# Changing an antibody Fv against RepA

The binder covers a mostly helical surface of the Escherichia coli replication protein RepA. This surface is rich in arginine, with a few acidic and hydrophobic side chains and a short adjoining strand. Nothing here has been made or tested: all structures and binding effects are computed predictions.

Target sequence: MDMRVLRLIKRSPMALDIYCWATYRVSYLKRGTIIPWLGLMEQMGSNYSDVRDFRRRFNDGLEKVQRAWPGLDATPTDKGLLIKPGAPQVPRRKKYRTEGY

Starting Fv: VH: EVQLQESGPSLVKPSQTLSLTCSVTGDSVTKRRWSWIRKFPGNKLEYMGYIDPSGDTYYHPSLKSRISITRDTSKNQHYLQLSSVTTEDTATYYCANFLNGYWGEGTLVTVSA VL: DIVLTQSPATLSVTPGDSVSLSCRASQSVLEDLHWYQQKSHESPRLLIKYADELESGIPSRFSGSGSGTDFTLSINSVETEDFGMYFCQQSNSDPLTFGGGTKLEIK

Backbone model:
């Protein structure tokens, strides 16, 4: 991972939250699923009062995360976030712990 | 490969509505944020607004009462409408994706009586 | 609105010179600052995203630096195809805004 991209994630609270959440969420995925926007806002512990504002910041954060994690198969849709099983952040899972909250 | 192409009239009369179409190939209009940007005479750029995958729109405040950005999933197109135009709306209009790595060729729109 | 101030307005150089173009934001935009080139009769071309990330297909003589409010685009050994307009743009805050541009012209 490029250190410049990692700094981009660390300085963006939303991007950091997405990175940690996605690391956890992808570890349990068996098939693609759509997470409704309100459910996603609830899962990430966000204190947004307006789902439109949450989506705006989420989309920005997701773009930053996917630069650092090209294998993250997550696509915003009008119904929610389509997230699919994908390549892990590291090439294979060994004794190492994944990065997360 | 993603390609964008603007289409629409090159001449619009004052007080009318300017309507432009952006045709997208190589990507889905619902999967990215899509933008409209214009360049005025004198090389000034204005980020007019964009539409996100949820269908939410984000407009420049100076245009908020006159601008509409919409999309048609079946045609894989997105659209700009700018109402009540004046000669100050004369510009080259571009469609692009949000981060602006992909741009259309641009279309010059002249507003003249 | 975040105002982006580019300087100089015009920069006259000979091919082979190395140059730096400045973009200053009226408030912090973190690293959410992008650079574009626009040649006569062409669409803008993204050069640098997020202050220092070179876009795919852009020559390595281009580089970017800065964070917060002060940003620089550098061109090492300007080539004849590099003459044209250069714009910075921020994506940190709505509305998204462009700088006024720097014209790079042959001396």
């Amino acid at each position: 991972m490029d250190m410049r991209v990692l700094r981009l994630i660390k300085r963006s609270p939303m991007a950091l939250d997405i990175y940690c959440w996605a690391t956890y969420r992808v570890s349990y995925l068996k098939r693609g699923t759509i997470i409704p926007w309100l459910g996603l806002m609830e899962q990430m512990g966000s204190n947004y009062s307006d789902v439109r504002d949450f989506r705006r910041r989420f989309n920005d954060g997701l773009e930053k995360v996917q630069r650092a994690w090209p294998g993250l198969d997550a696509t915003p849709t009008d119904k929610g976030l389509l997230i699919k099983p994908g390549a892990p952040q590291v090439p294979r899972r060994k004794k190492y712990r994944t990065e997360g909250y | 490969e993603v390609q964008l192409q603007e289409s629409g009239p090159s001449l619009v009369k004052p007080s009318q509505t300017l309507s432009l179409t952006c045709s997208v190939t190589g990507d889905s209009v619902t999967k990215r944020r899509w933008s409209w940007i214009r360049k005025f005479p004198g090389n000034k750029l204005e980020y007019m607004g964009y539409i996100d995958p949820s269908g939410d729109t984000y407009y420049h405040p100076s245009l908020k009462s006159r601008i509409s950005i919409t999309r048609d999933t079946s045609k894989n197109q997105h659209y700009l409408q700018l109402s009540s135009v004046t000669t100050e709306d004369t510009a080259t209009y571009y469609c692009a994706n949000f981060l602006n790595g992909y741009w259309g060729e641009g279309t010059l729109v002249t507003v003249s009586a | 609105d975040i105002v982006l101030t580019q300087s100089p307005a015009t920069l006259s150089v000979t091919p082979g010179d190395s140059v730096s173009l400045s973009c200053r934001a009226s408030q912090s935009v973190l690293e959410d600052l992008h650079w574009y080139q626009q040649k006569s009769h062409e669409s803008p071309r993204l050069l640098i995203k997020y202050a220092d990330e070179l876009e795919s297909g852009i020559p390595s003589r281009f580089s970017g630096s800065g964070s917060g409010t002060d940003f620089t685009l550098s061109i090492n050994s300007v080539e004849t195809e590099d003459f044209g307009m250069y714009f910075c743009q921020q994506s940190n805050s709505d509305p998204l805004t462009f700088g006024g541009g720097t014209k790079l012209e042959i001396k």

Binder residues carry a VH or VL label, and unlabelled residues are RepA's. Numbering runs sequentially along each chain, without an antibody scheme. Each round is built on and compared with the current lead, initially the starting Fv.

1. Q: VL E53 forms a salt bridge with R67, and VL N92 grazes R57. What does VL E53D/N92S do? A: Predicted affinity is about the same, so the starting Fv stays. Both contacts persist and VL E55 also pairs with R67, suggesting that a shorter acid serves equally well.

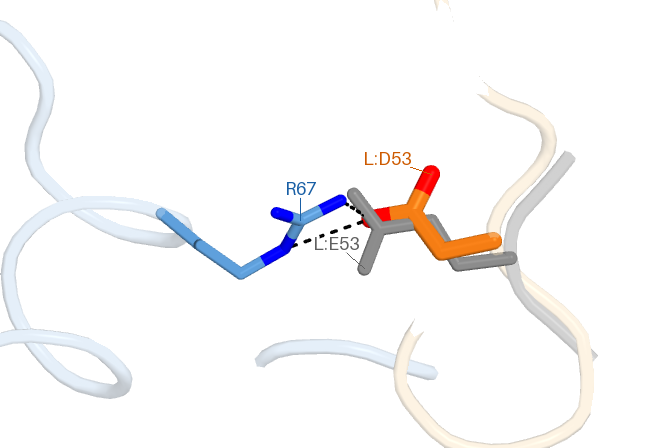
VL E53D beside R67, with the old side chain gray, the new one orange and target residues blue. These views use one predicted model apiece and draw its polar contacts as dashes; the text counts only contacts that most of the models share.

2. Q: The backbone of VH T57 hydrogen-bonds to R52, while VL L96 has no stable target contact. How does VH T57W with VL L96D fare? A: Predicted binding is far weaker, and both are dropped. No reliable bound structure emerges, so blaming tryptophan's bulk or the new charge would be guesswork.

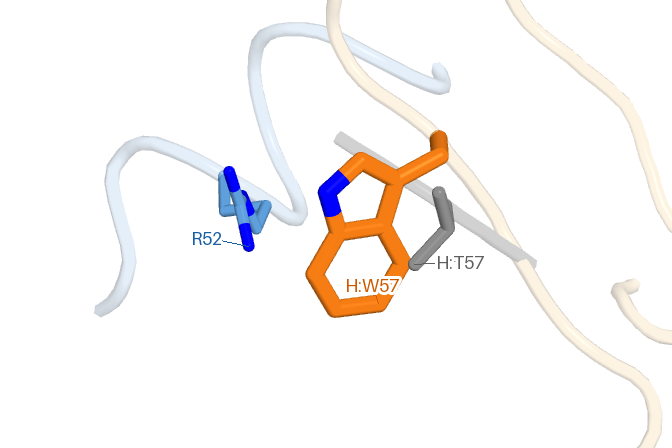
VH T57W near R52.

3. Q: VH D56 lies against R52 and pairs with R55, and VL E31 pairs with R11. What follows from VH D56S with VL E31L? A: Predicted affinity decreases sharply, and neither is kept. The complex cannot be modelled confidently, but removing two acidic partners of arginines is a plausible cause.

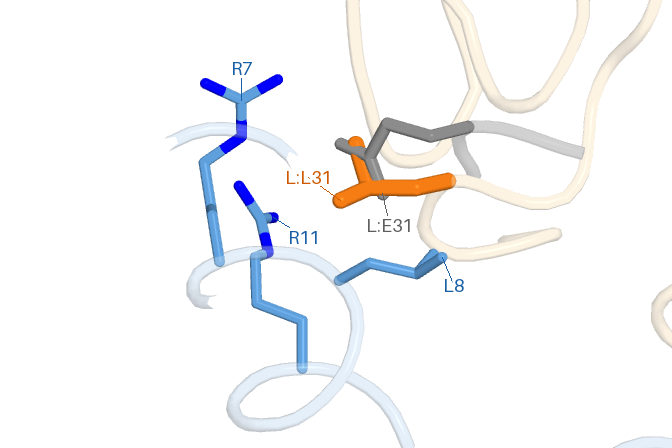
VL E31L with R7, L8 and R11.

4. Q: VH F98 brushes D60 and E63, VH N100 has no lasting contact, and VL E31 and VL E53 pair with R11 and R67 respectively. What about VH F98R/N100T with VL E31D/E53M? A: The set is predicted to strengthen binding and becomes the current lead. VH R98 forms a salt bridge with D60, VL D31 keeps R11, and VL M53 lies across R4, V5, L8 and R67. The new charge pair and hydrophobic packing may both help, though neither is isolated.

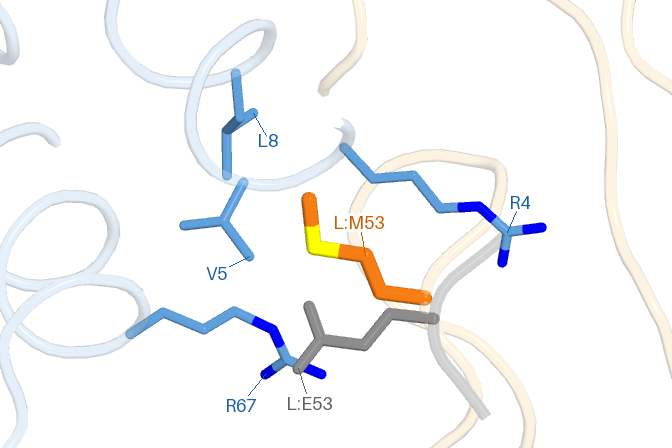
VL E53M among R4, V5, L8 and R67.

5. Q: VH D52 grazes N59, while VH P53 rests on P76 and T77 and shares a backbone hydrogen bond with D78. What comes of VH D52S/P53V? A: Predicted binding is weaker, and the pair is discarded. VH V53 retains only P76, and neighbouring VH S54 lets go of R55. Branched valine or the missing aspartate may unsettle the loop.

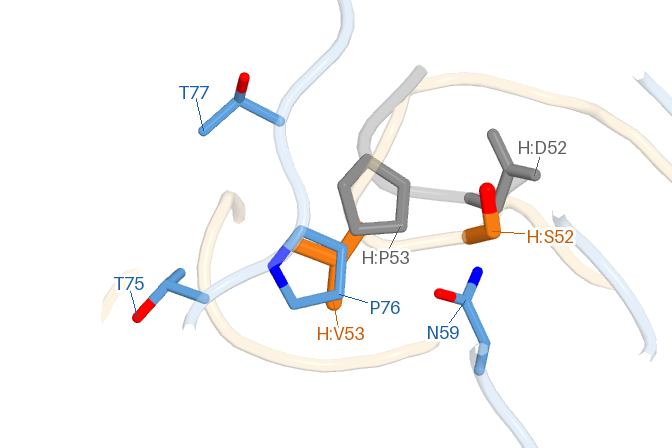
VH D52S/P53V near N59, P76 and T77.

6. Q: VH S54 hydrogen-bonds to W37, R55 and T77, and VH R98 pairs with D60. VL Y50 contacts L8, E63, K64 and R67, which VL L54 just reaches. What happens with VH S54T/R98D and VL Y50F/L54H? A: Predicted affinity decreases greatly, so the current lead stands. VH T54 and VL F50 still pack but lose their hydrogen bonds, while VH D98 and VL H54 make no stable contact. Placing an acid near D60 is a likely contributor.

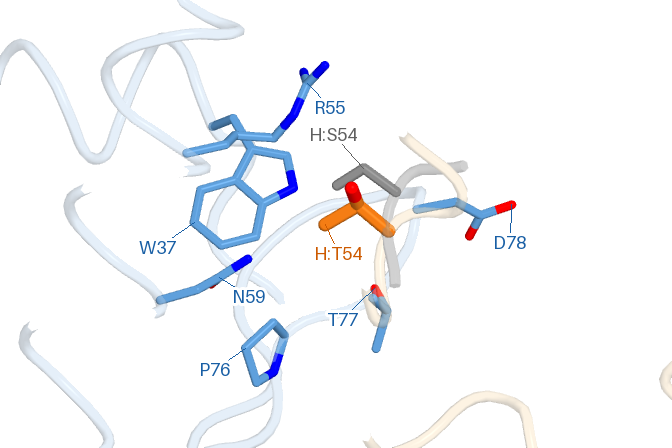
VH S54T with W37, R55, P76 and T77.

7. Q: Framework residue VL K49 pairs with E63 but sits near the like-charged R67, and the VL N92 backbone hydrogen-bonds to R57. What is the effect of VL K49T/N92Q? A: Predicted binding is essentially unchanged, and neither is adopted. VL T49 rests against R67, the backbone bond survives, and VH R98 picks up E63, perhaps compensating for the lysine.

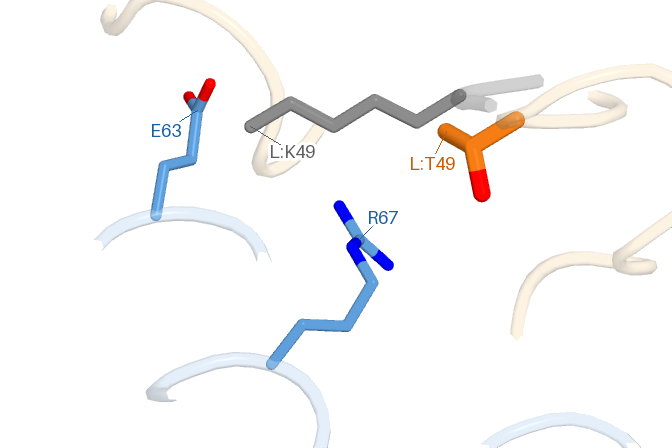
VL K49T beside E63 and R67.

8. Q: In CDR-L2, VL D52 contacts R4 and pairs with R7, while VL E55 pairs with R67. How does VL D52N/E55N compare? A: It is predicted to weaken binding and is set aside. The R4 contacts remain but both salt bridges vanish, suggesting that neutral amides cannot replace the charges these arginines attract.

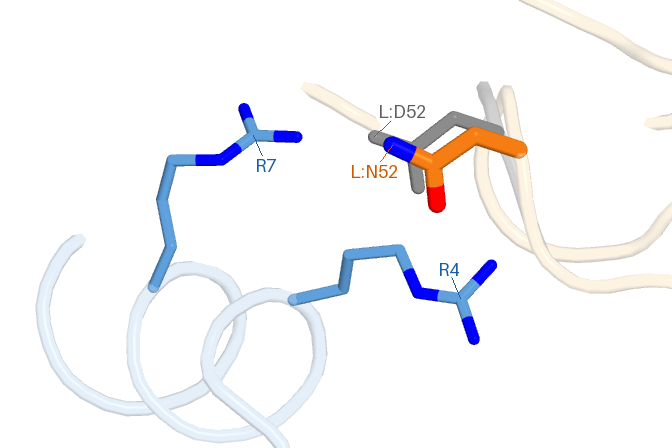
VL D52N with R4 and R7.

9. Q: VH Y58 lies against R52 and R56, and VL S91 skims D60. Where does VH Y58W with VL S91T lead? A: Predicted affinity decreases, and the current lead remains. VL T91 still skims D60, but VH W58 has no steady hold on RepA, possibly because the larger ring fits poorly.

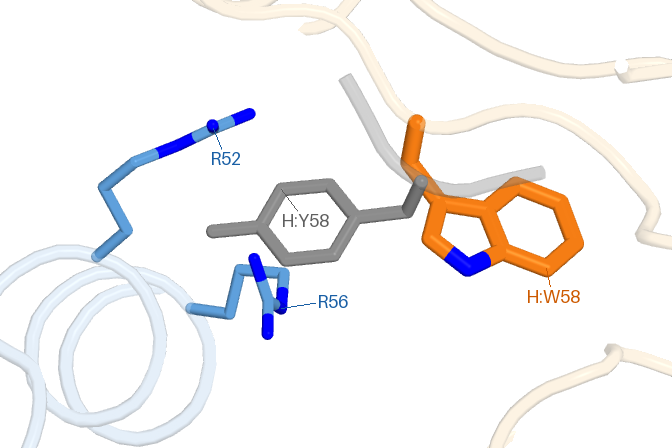
VH Y58W near R52 and R56.

10. Q: VL K49 pairs with E63, and VL Y50 hydrogen-bonds to it while touching L8, K64 and R67. What does VL K49L/Y50F bring? A: Little difference in predicted affinity, so it is not retained. VL L49 meets R67, VL F50 keeps L8 and K64, and VH R98 takes over E63. The tyrosine hydroxyl appears dispensable in this setting.

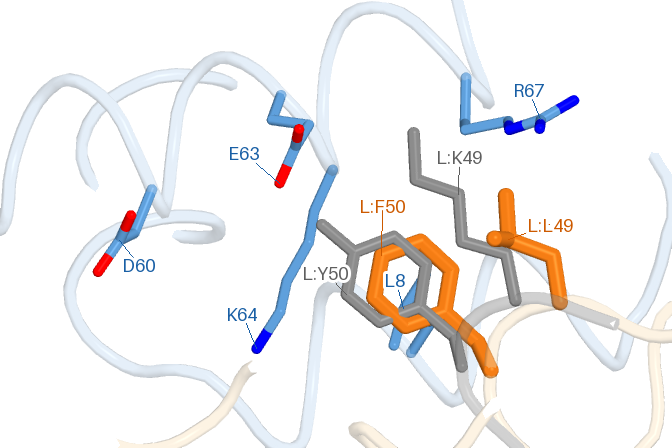
VL K49L/Y50F with L8, E63, K64 and R67.

11. Q: VL D32 pairs with K64, VL Y50 contacts L8, E63, K64 and R67, VL D52 holds R4 and R7, and VL N92 bonds to R57. What results from VL D32H/Y50F/D52S/N92A? A: Predicted binding is much weaker, and all four are dropped. The modelled placement is too uncertain to assign contacts, though losing two acids at once may reduce attraction to this basic surface.

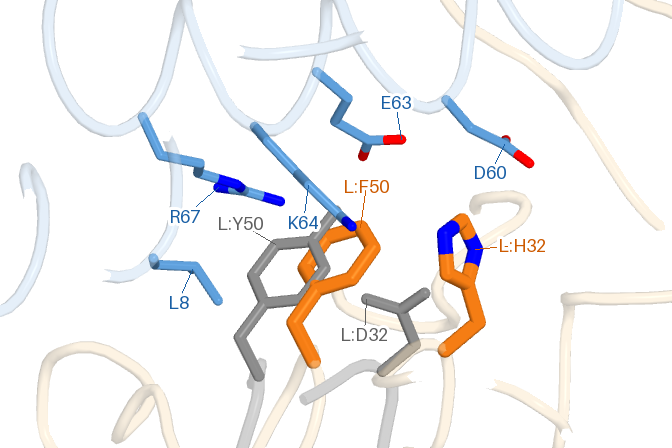
VL D32H/Y50F near L8, D60, E63, K64 and R67.

12. Q: VH P53 contacts P76, T77 and D78, and VH L99 in CDR-H3 only grazes E63. How does VH P53M/L99A turn out? A: Predicted affinity increases, and both changes join the current lead. VH A99 settles against E63, while VH M53 keeps P76 alone. Valine kept that contact too, so the contacts explain little; alanine may allow a closer approach, or flexible methionine may fit better.

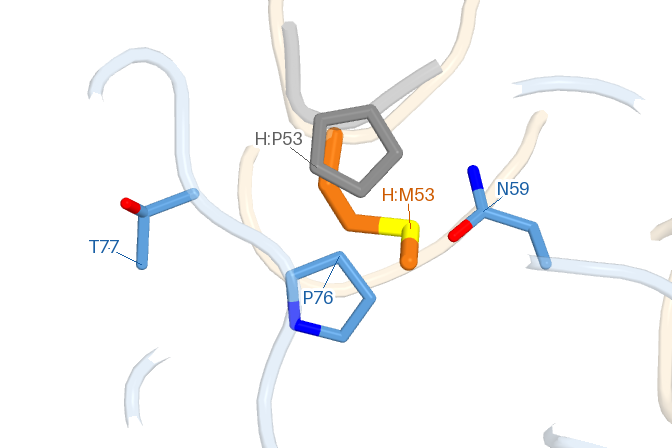
VH P53M with N59, P76 and T77.

13. Q: VL D32 forms a salt bridge with K64, and VL K49 now simply rests against R67. What about VL D32Q/K49Y? A: Predicted binding is stronger, and the pair is carried forward. VL Y49 covers L8 and R67, VL Q32 gives up the salt bridge, and VH K31 gains one with D73. An aromatic ring may suit leucine and arginine better than lysine does, although the two changes are not separated.

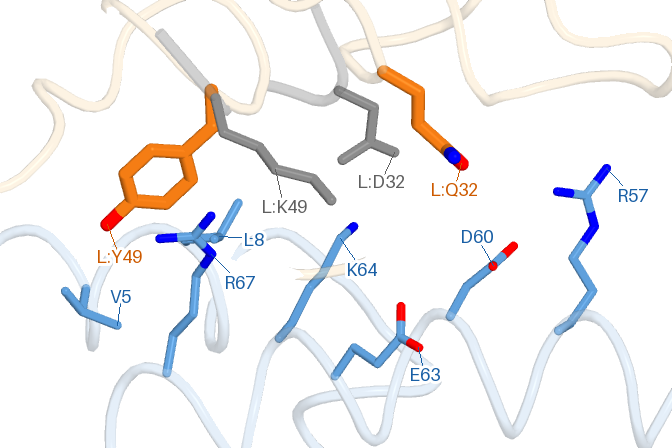
VL D32Q/K49Y among L8, R57, D60, K64 and R67.

14. Q: VH R33 touches N59 and bridges D60 and E63, while VL D31 pairs with R11. What does VH R33T with VL D31N do? A: The pair is predicted to weaken binding severely and is rejected. No dependable complex is obtained, but removing charged partners from both chains is a likely cause.

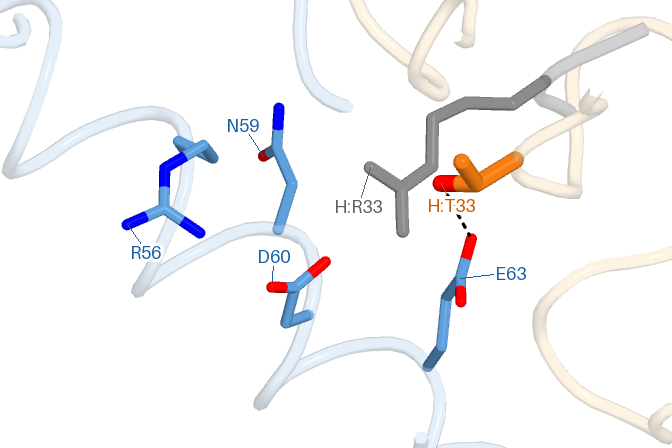
VH R33T near R56, N59, D60 and E63.

15. Q: VH T30 hardly reaches T75, and VL S93 brushes R56. How does VH T30Y with VL S93D fare? A: Predicted affinity holds about level, leaving the current lead in place. VH Y30 lies against T75 and VL D93 pairs with R57. Shedding water may cost about as much as these contacts return.

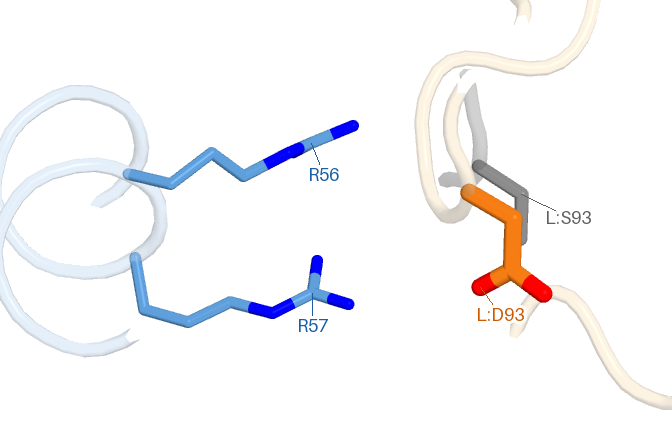
VL S93D beside R56 and R57.

16. Q: VH S54 hydrogen-bonds to R55 and the T77 backbone, and VL L54 grazes R4. What follows from VH S54H with VL L54P? A: Predicted binding is weaker, and neither is kept. VH H54 adds contacts with W37, N59 and P76, and VL P54 meets R4, but the R55 hydrogen bond and the VH K31 bridge to D73 disappear. Histidine may crowd its site, or proline may strain its loop.

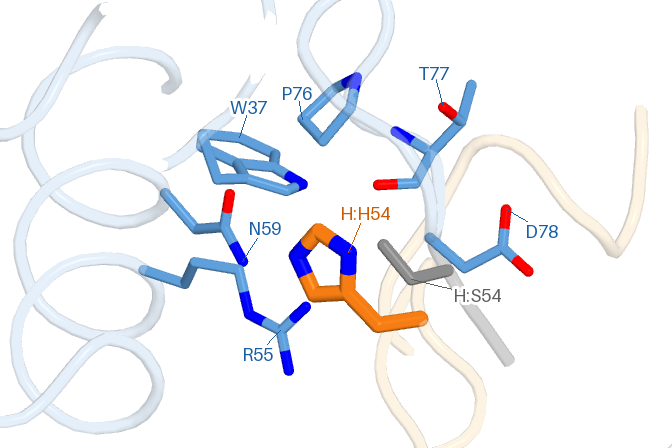
VH S54H with W37, R55, N59, P76 and T77.

The best design comes from round 13, with predicted binding far stronger than at the start. It carries VH P53M/F98R/L99A/N100T and VL E31D/D32Q/K49Y/E53M.

Final Fv: VH: EVQLQESGPSLVKPSQTLSLTCSVTGDSVTKRRWSWIRKFPGNKLEYMGYIDMSGDTYYHPSLKSRISITRDTSKNQHYLQLSSVTTEDTATYYCANRATGYWGEGTLVTVSA VL: DIVLTQSPATLSVTPGDSVSLSCRASQSVLDQLHWYQQKSHESPRLLIYYADMLESGIPSRFSGSGSGTDFTLSINSVETEDFGMYFCQQSNSDPLTFGGGTKLEIK

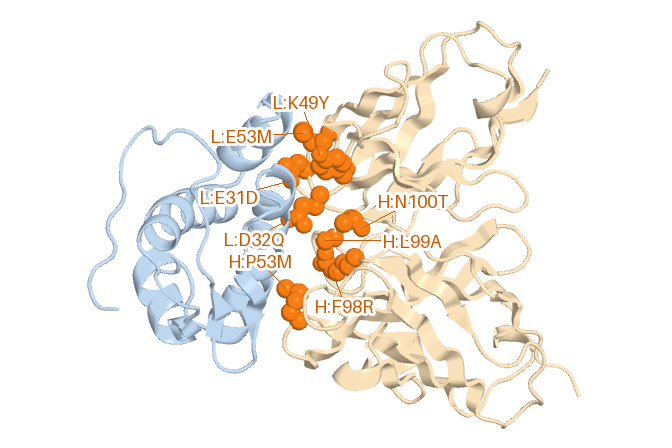
The final complex, with RepA pale blue, the binder pale orange and side chains that differ from the start as orange spheres.

The predictions favor charges matched locally to RepA: arginines at VH 33 and VH 98 for the D60/E63 patch, and acids at VL 31, VL 52 and VL 55 for R11, R7 and R67. VH K31 and VL D94 add modelled salt bridges to D73 and R56. Around V5 and L8 they favor hydrophobic packing, with methionine at VL 53 and aromatic rings at VL 49 and VL 50. The best design also places methionine at VH 53 against P76, a small hydrogen-bonding serine at VH 54, and alanine at VH 99 against E63.

The predictions disfavor stripping several paired charges, putting an acid at VH 98, or enlarging VH 54, VH 57 or VH 58. Because every round combines changes, these preferences are inferences, and extra contacts alone do not ensure higher predicted affinity.